# Substitutions in a minibinder against a PTS EIIA protein

The target was a PTS EIIA type-2 domain-containing protein from Bacillaceae.

Target sequence: MKVIRELLNKELIFFENADNKEEILRKMGRKLLENGLVKEGFIESIVKREEKYPTGIDLSVVGEDLPNVAVPHSEPEYSNCKKLVVVKLEKDIKFNNMIDPSKELKVKYLFFILNNEKSNQTNILSHLMSFLTQESKMKGLENLKTKDEVYQYLISNK

Starting minibinder: DEDEVEELEELLEEFAPEGDSSVVRYLRRMIKRLKRIRKKKGEDSEEEAKELLKYIRRFLRYATKNGVSKKVVKIILIILFELLFMM

Structure prediction before any mutation:
Amino acid sequence: MKVIRELLNKELIFFENADNKEEILRKMGRKLLENGLVKEGFIESIVKREEKYPTGIDLSVVGEDLPNVAVPHSEPEYSNCKKLVVVKLEKDIKFNNMIDPSKELKVKYLFFILNNEKSNQTNILSHLMSFLTQESKMKGLENLKTKDEVYQYLISNK
Amino acid sequence: DEDEVEELEELLEEFAPEGDSSVVRYLRRMIKRLKRIRKKKGEDSEEEAKELLKYIRRFLRYATKNGVSKKVVKIILIILFELLFMM
Repeated sequence: MKVIRELLNKELIFFENADNKEEILRKMGRKLLENGLVKEGFIESIVKREEKYPTGIDLSVVGEDLPNVAVPHSEPEYSNCKKLVVVKLEKDIKFNNMIDPSKELKVKYLFFILNNEKSNQTNILSHLMSFLTQESKMKGLENLKTKDEVYQYLISNK
Repeated sequence: DEDEVEELEELLEEFAPEGDSSVVRYLRRMIKRLKRIRKKKGEDSEEEAKELLKYIRRFLRYATKNGVSKKVVKIILIILFELLFMM
């Protein structure tokens, strides 16, 4: 609730299209770098980490017909802030499953966790996972067409 | 800072009175292993993290026919992300 609301910024909600995982990670990394939210090295770090340790989450274990997500992240040293970046993909992009990296997932949403502090990581993850595991909230997110709608939806739910 | 797995322990304690004793036992073991991995860090911790991932995957396959509660899924997902952050 309070944690997620404090991390959100309307300007950090994006609707994007890309052909593959690397393309979208690099595109978003450039946007974050240009806006001063991350440091040099962030892009290579997040691309390398996603290849080595995939972050795709199969939400079908929570409820039927939920969109899958990924939660790319990098070391705190590459972040200049504590923010949540939300990306809705116009078409699904293949990511690999976190618990079985040999398997691909079609992902609809990306949540980038920017955290320049070493503490409170579990608290942030807990609040994000609480949101992602509520079927009605994820389904309601799919019906929204603008970043203003997404922002108001996310801050009003907690 | 505080032990970042304290929230996992709180979630488990909220679940434990109502939960299946076998499921609670698996979750306790997962959290105990996560705590050990966080303390060791380094080459040995990465190998132990991979083994914990295999253990979680096996548990999820085994548990799917009985319906996995949202609290269990939440605990497991937090564990998974903590492992990924360490690797």

Every structure and effect described here was computed, not measured.

## Design 1: M87L

The binder's last residue, M87, lay against target Y53. The predicted consequence of M87L for complex formation was negligible, and the starting design remained the running best. Leucine kept the tyrosine contact, and its backbone hydrogen-bonded to target R49. Either nonpolar side chain apparently suited the ring.

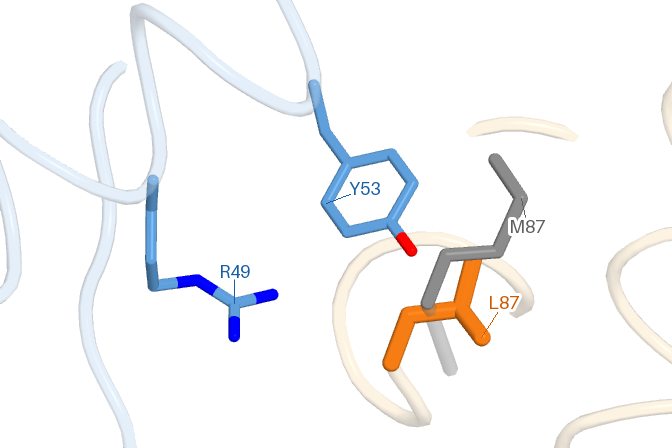
M87L beside target R49 and Y53, with the old side chain gray, the new one orange and target residues blue. Throughout, dashed lines are the polar contacts of just the one model drawn; the text follows the consensus of the predictions, so the two can differ.

## Design 2: R61K and T64I

In binder helix 3, R61 grazed target D100, while T64 had no steady partner. The predictions suggested that this variant might well bind more tightly, and it became the running best. K61 formed a salt bridge with target D100 and touched I99 beside it, while I64 reached target V61. Charge pairing and added nonpolar contact were both plausible causes, but neither was tested separately.

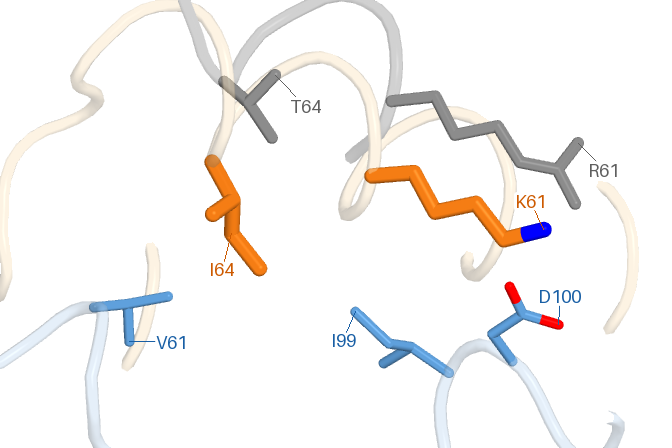
R61K and T64I near target V61, I99 and D100, with the old binder laid onto the new pose.

## Design 3: D3I, F81L and M87L

Binder D3 made no lasting contact, and M87 touched target Y53. F81, in helix 4, covered target T55, I57, V71, M98, L125 and M129. Computationally, the variant bound more favorably than the running best, and all three substitutions were carried forward.

L81 retained target I57, V71, M98 and L125, I3 found no partner, and L87 again bonded to target R49. Binder V73, K74 and L80 gained contacts with target V62, T133 and I99, respectively. The smaller leucine at 81 may have let the helix settle differently, though its contribution was not isolated.

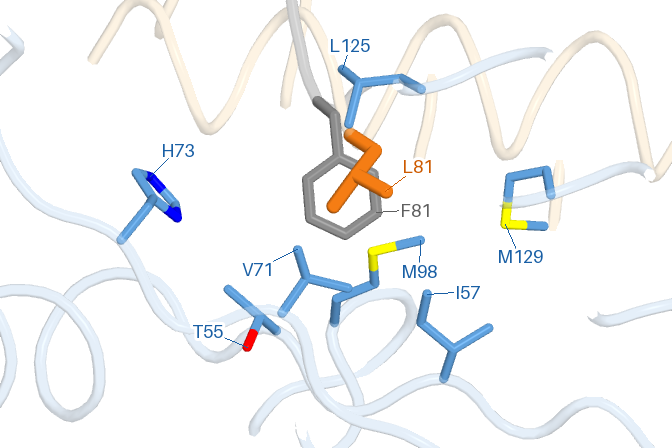
F81L among target T55, I57, V71, H73, M98, L125 and M129.

## Design 4: L80D

L80, in binder helix 4, rested on target M98 and I99. For complex formation, L80D brought a predicted gain, and this design became the running best. Aspartate touched only target M98, and contacts elsewhere with target Y53, P101 and N120 disappeared. The contacts did not explain why a charged residue did better beside these nonpolar side chains.

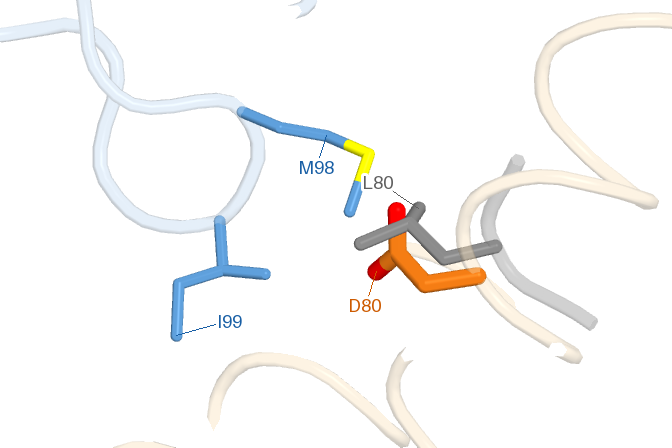
L80D beside target M98 and I99.

## Design 5: D80S

The binder's new D80, lying against target M98, was changed to serine. Taken alone, D80S was predicted to weaken binding and was not kept. Serine still touched that methionine, but binder R57 lost its hydrogen bond to the target M98 backbone, and binder K61 and K74 lost their packing against target D100 and T133. The carboxylate may have helped position nearby basic side chains on the binder.

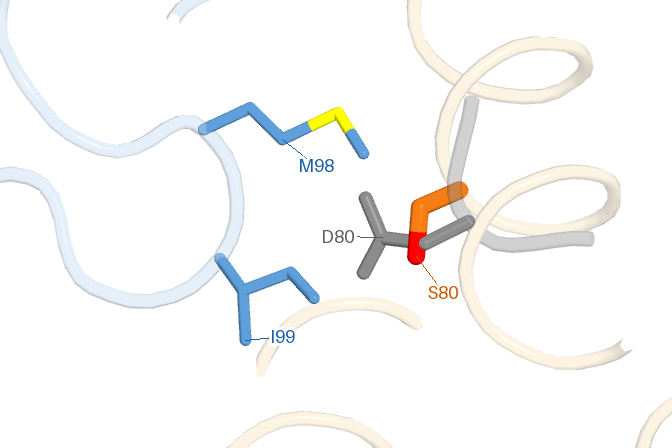
D80S beside target M98 and I99.

## Design 6: L84I

L84, late in binder helix 4, contacted target Y53, H73 and M98. As modelled, the binder carrying L84I bound comparably to the running best, which stayed in place. Isoleucine kept target Y53 and M98, left H73, and made a backbone hydrogen bond to target R49. The site seemed tolerant of different nonpolar shapes.

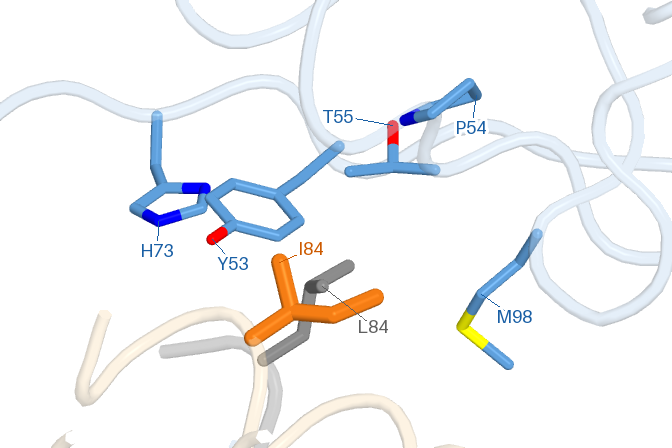
L84I near target Y53, P54, T55, H73 and M98.

## Design 7: E82V

E82, in binder helix 4, leaned on target T122 and L125. E82V made no appreciable difference to predicted complex formation and was not adopted. Valine touched the same residues, suggesting that packing mattered more than charge here.

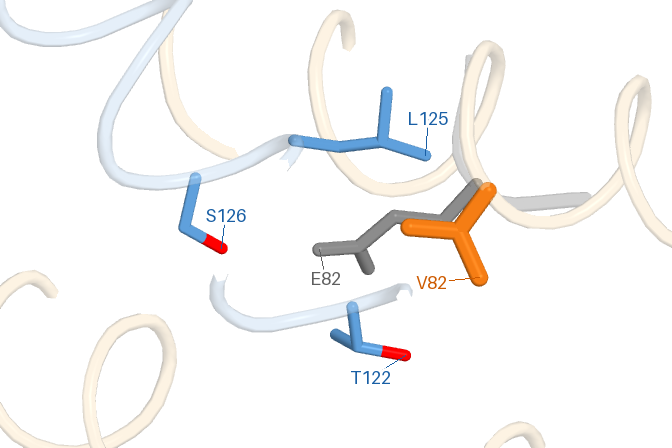
E82V beside target T122, L125 and S126.

## Design 8: Y26R and E82V

Y26, in binder helix 2, had no stable contact with the target, whereas E82 met target T122 and L125. This variant was expected to bind about as tightly as the running best and did not replace it. R26 also lacked a partner, and V82 behaved as before, consistent with neither substitution mattering much.

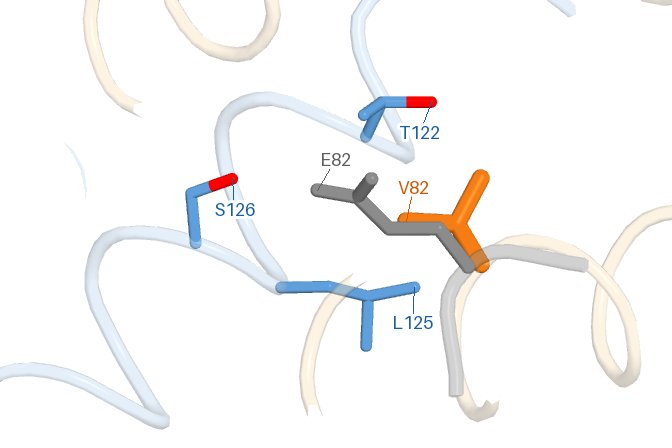
E82V with target T122, L125 and S126.

## Design 9: D1P and F85M

Binder D1 lay against target S119 and N120 and hydrogen-bonded to the target backbone from N120 to T122, as well as to the T122 side chain. F85, in binder helix 4, touched target V71, H73, Q121 and L125. Computationally, the variant bound less favorably than the running best and was dropped.

P1 only brushed target N120, while M85 exchanged target V71 for I113. Proline could not reproduce the aspartate's hydrogen bonds, a likely cost, although losing the aromatic ring may also have mattered.

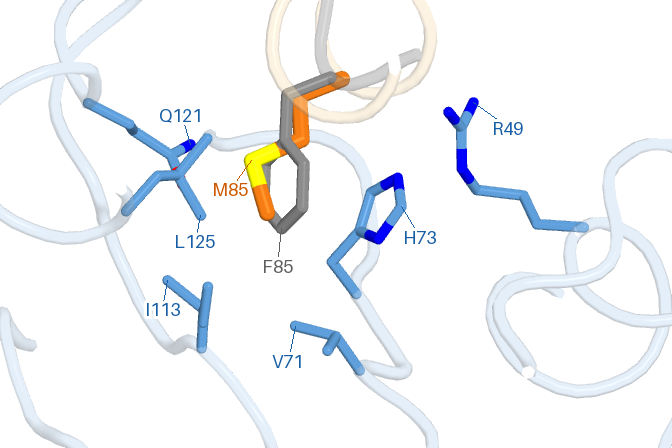
F85M among target R49, V71, H73, I113, Q121 and L125.

## Design 10: K61Q and D80H

Binder K61 was paired with target D100, and binder D80 touched target M98. The predicted consequence of replacing both was a large loss in binding, so neither substitution was kept. Neutral Q61 lost the salt bridge and scarcely reached the target, while H80 contacted target M98 and I99. Removing either charge could have contributed.

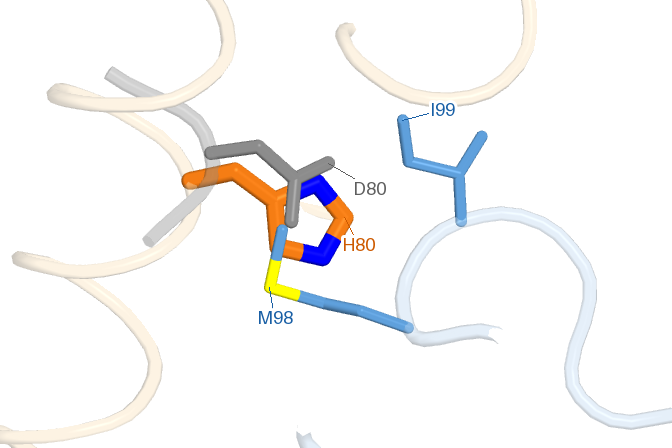
D80H beside target M98 and I99.

## Design 11: D1S, K61L and L87N

Binder D1 bonded to target residues N120 to T122, K61 paired with target D100, and L87 met target R49 and Y53. The variant was predicted to bind far less tightly than the running best and was discarded.

S1 held no steady contact. L61 touched target I99 and D100 without a salt bridge, and N87 kept its backbone bond to target R49 but left the tyrosine. Hydrogen bonding, charge pairing and nonpolar contact were lost together, so their costs could not be separated.

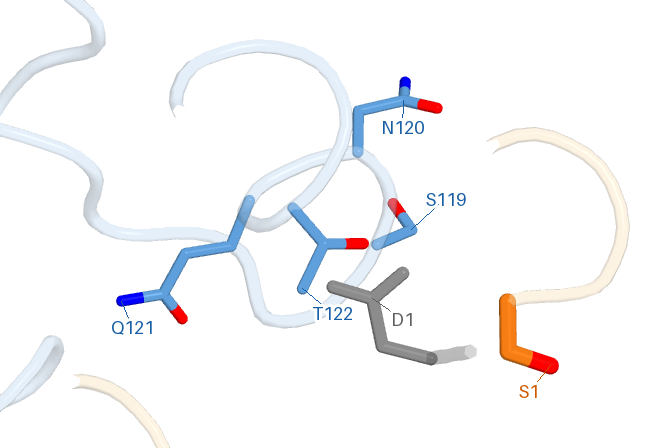
D1S near target S119, N120, Q121 and T122.

## Design 12: E13R, I37A and I78L

E13 and I37, in binder helices 1 and 2, had no regular target partners. I78, in helix 4, sat on target S126 and M129. In the computation, the variant bound less well than the running best and was set aside.

L78 kept those contacts and added target L125, while R13 and A37 remained unengaged. The contacts did not account for the loss, which might have arisen within the binder's own fold.

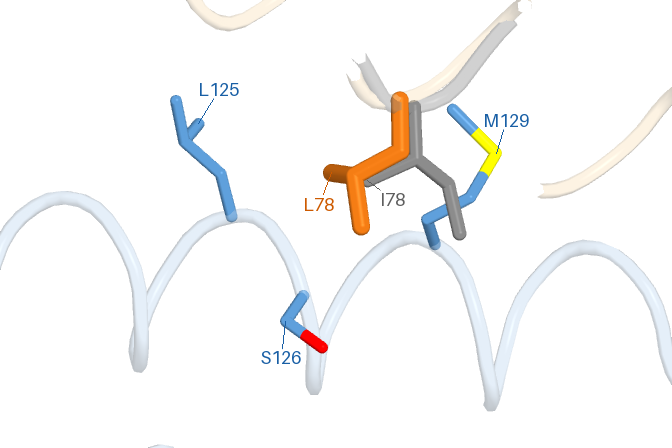
I78L beside target L125, S126 and M129.

## Design 13: L84F

Binder L84, against target Y53, H73 and M98, was enlarged to phenylalanine. Predicted complex formation was essentially unchanged, and the running best stood. The ring added target T55, but neighboring contacts shifted, with binder D80, L81 and L87 leaving target M98, V71 and Y53, respectively. Gains and losses may have cancelled.

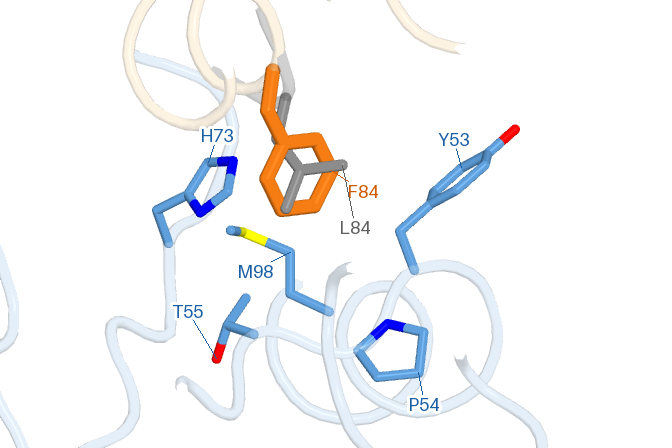
L84F near target Y53, P54, T55, H73 and M98.

## Design 14: R57I and F85W

R57, in binder helix 3, lay on target M98 and I99 and hydrogen-bonded to the M98 backbone. Binder F85 met target V71, H73, Q121 and L125. Taken together, the substitutions were expected to weaken binding greatly, and neither was retained.

The isoleucine touched only target I99. W85 reached target I113 and hydrogen-bonded to Q121, but gave up V71 and L125. Either the missing backbone bond or the bulkier ring could have been responsible.

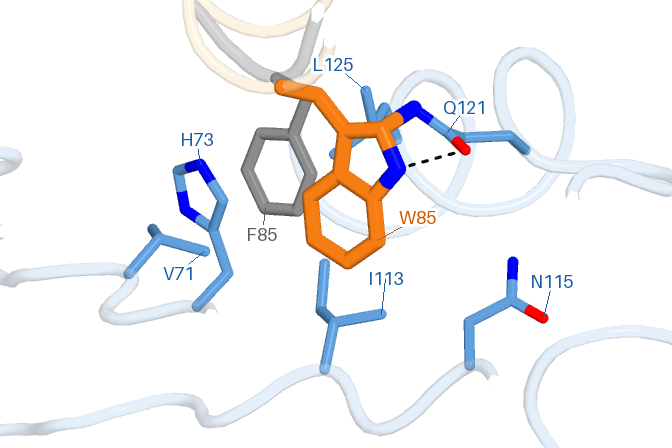
F85W among target V71, H73, I113, N115, Q121 and L125.

## Design 15: L60G, D80L and E82V

L60, in binder helix 3, touched target I99, D80 touched target M98, and E82 met target T122 and L125. Computationally, the variant bound far less favorably than the running best and was rejected.

Its placement on the target was too uncertain to assign contacts. E82V alone had been neutral, which pointed toward the reversal of L80D or toward glycine, which removed a nonpolar side chain and may have loosened the helix.

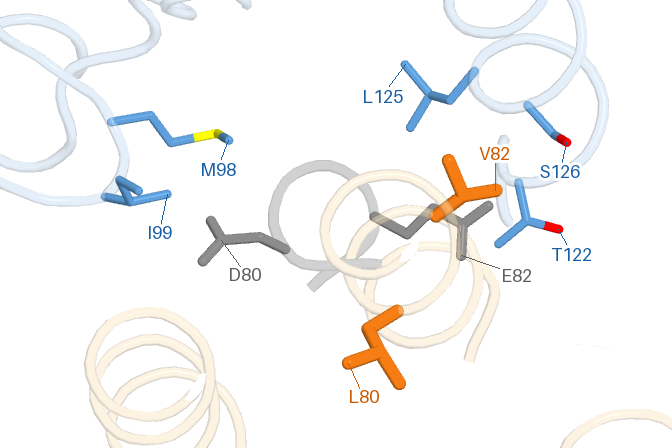
E82V and D80L near target M98, I99, T122, L125 and S126, with the variant laid onto the earlier design's pose.

## Design 16: R57K and D80S

Binder R57 bonded to the backbone of target M98, a residue that binder D80 also touched. The predicted result for complex formation was a loss, leaving the running best unchanged.

K57 traded the backbone bond for a salt bridge with target D100, against which binder K61 no longer packed. S80 touched target M98 and I99. D80S had already been unfavorable alone, so the new salt bridge apparently did not rescue it.

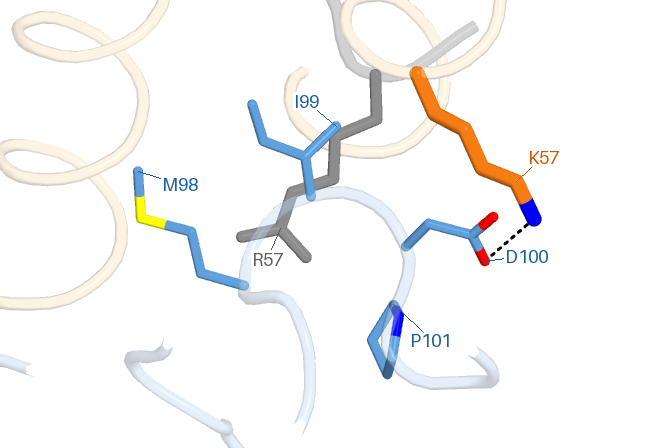
R57K near target M98, I99, D100 and P101.

## The design carrying D3I, R61K, T64I, L80D, F81L and M87L

Design 4 was the best overall. Its interface was modelled with confidence, and its predicted binding was far better than that of the starting design.

Final sequence: DEIEVEELEELLEEFAPEGDSSVVRYLRRMIKRLKRIRKKKGEDSEEEAKELLKYIRRFLKYAIKNGVSKKVVKIILIIDLELLFML

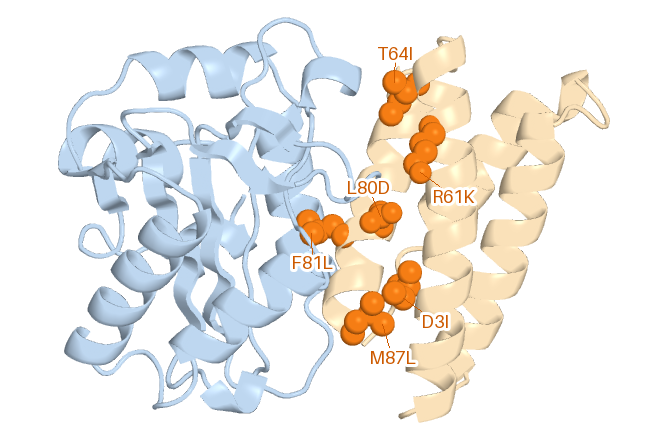
The whole final complex, with the target pale blue, the binder pale orange and side chains that differ from the start as orange spheres.

## What the predictions favored

The predictions favored a nonpolar face on binder helix 4, with I78, L81, L84 and F85 covering target Y53, V71, H73, M98, L125 and M129. Binder L60, I64, V73 and L87 extended it to target I99, V61, V62 and Y53. Position 84 accepted leucine, isoleucine or phenylalanine, position 87 methionine or leucine, and position 82 glutamate or valine.

Around that face, they favored aspartate at binder position 1 for target N120 to T122, arginine at 57 for the target M98 backbone, and lysine at 61 for target D100. The clearest single preference was for aspartate at 80 over both leucine and serine, although the contacts left its role uncertain.

The predictions argued against replacing binder D80. They also disfavored removing the polar groups at 1, 57 and 61, placing glycine at 60, or exchanging F85 for methionine or tryptophan, though these warnings rested only on combined substitutions.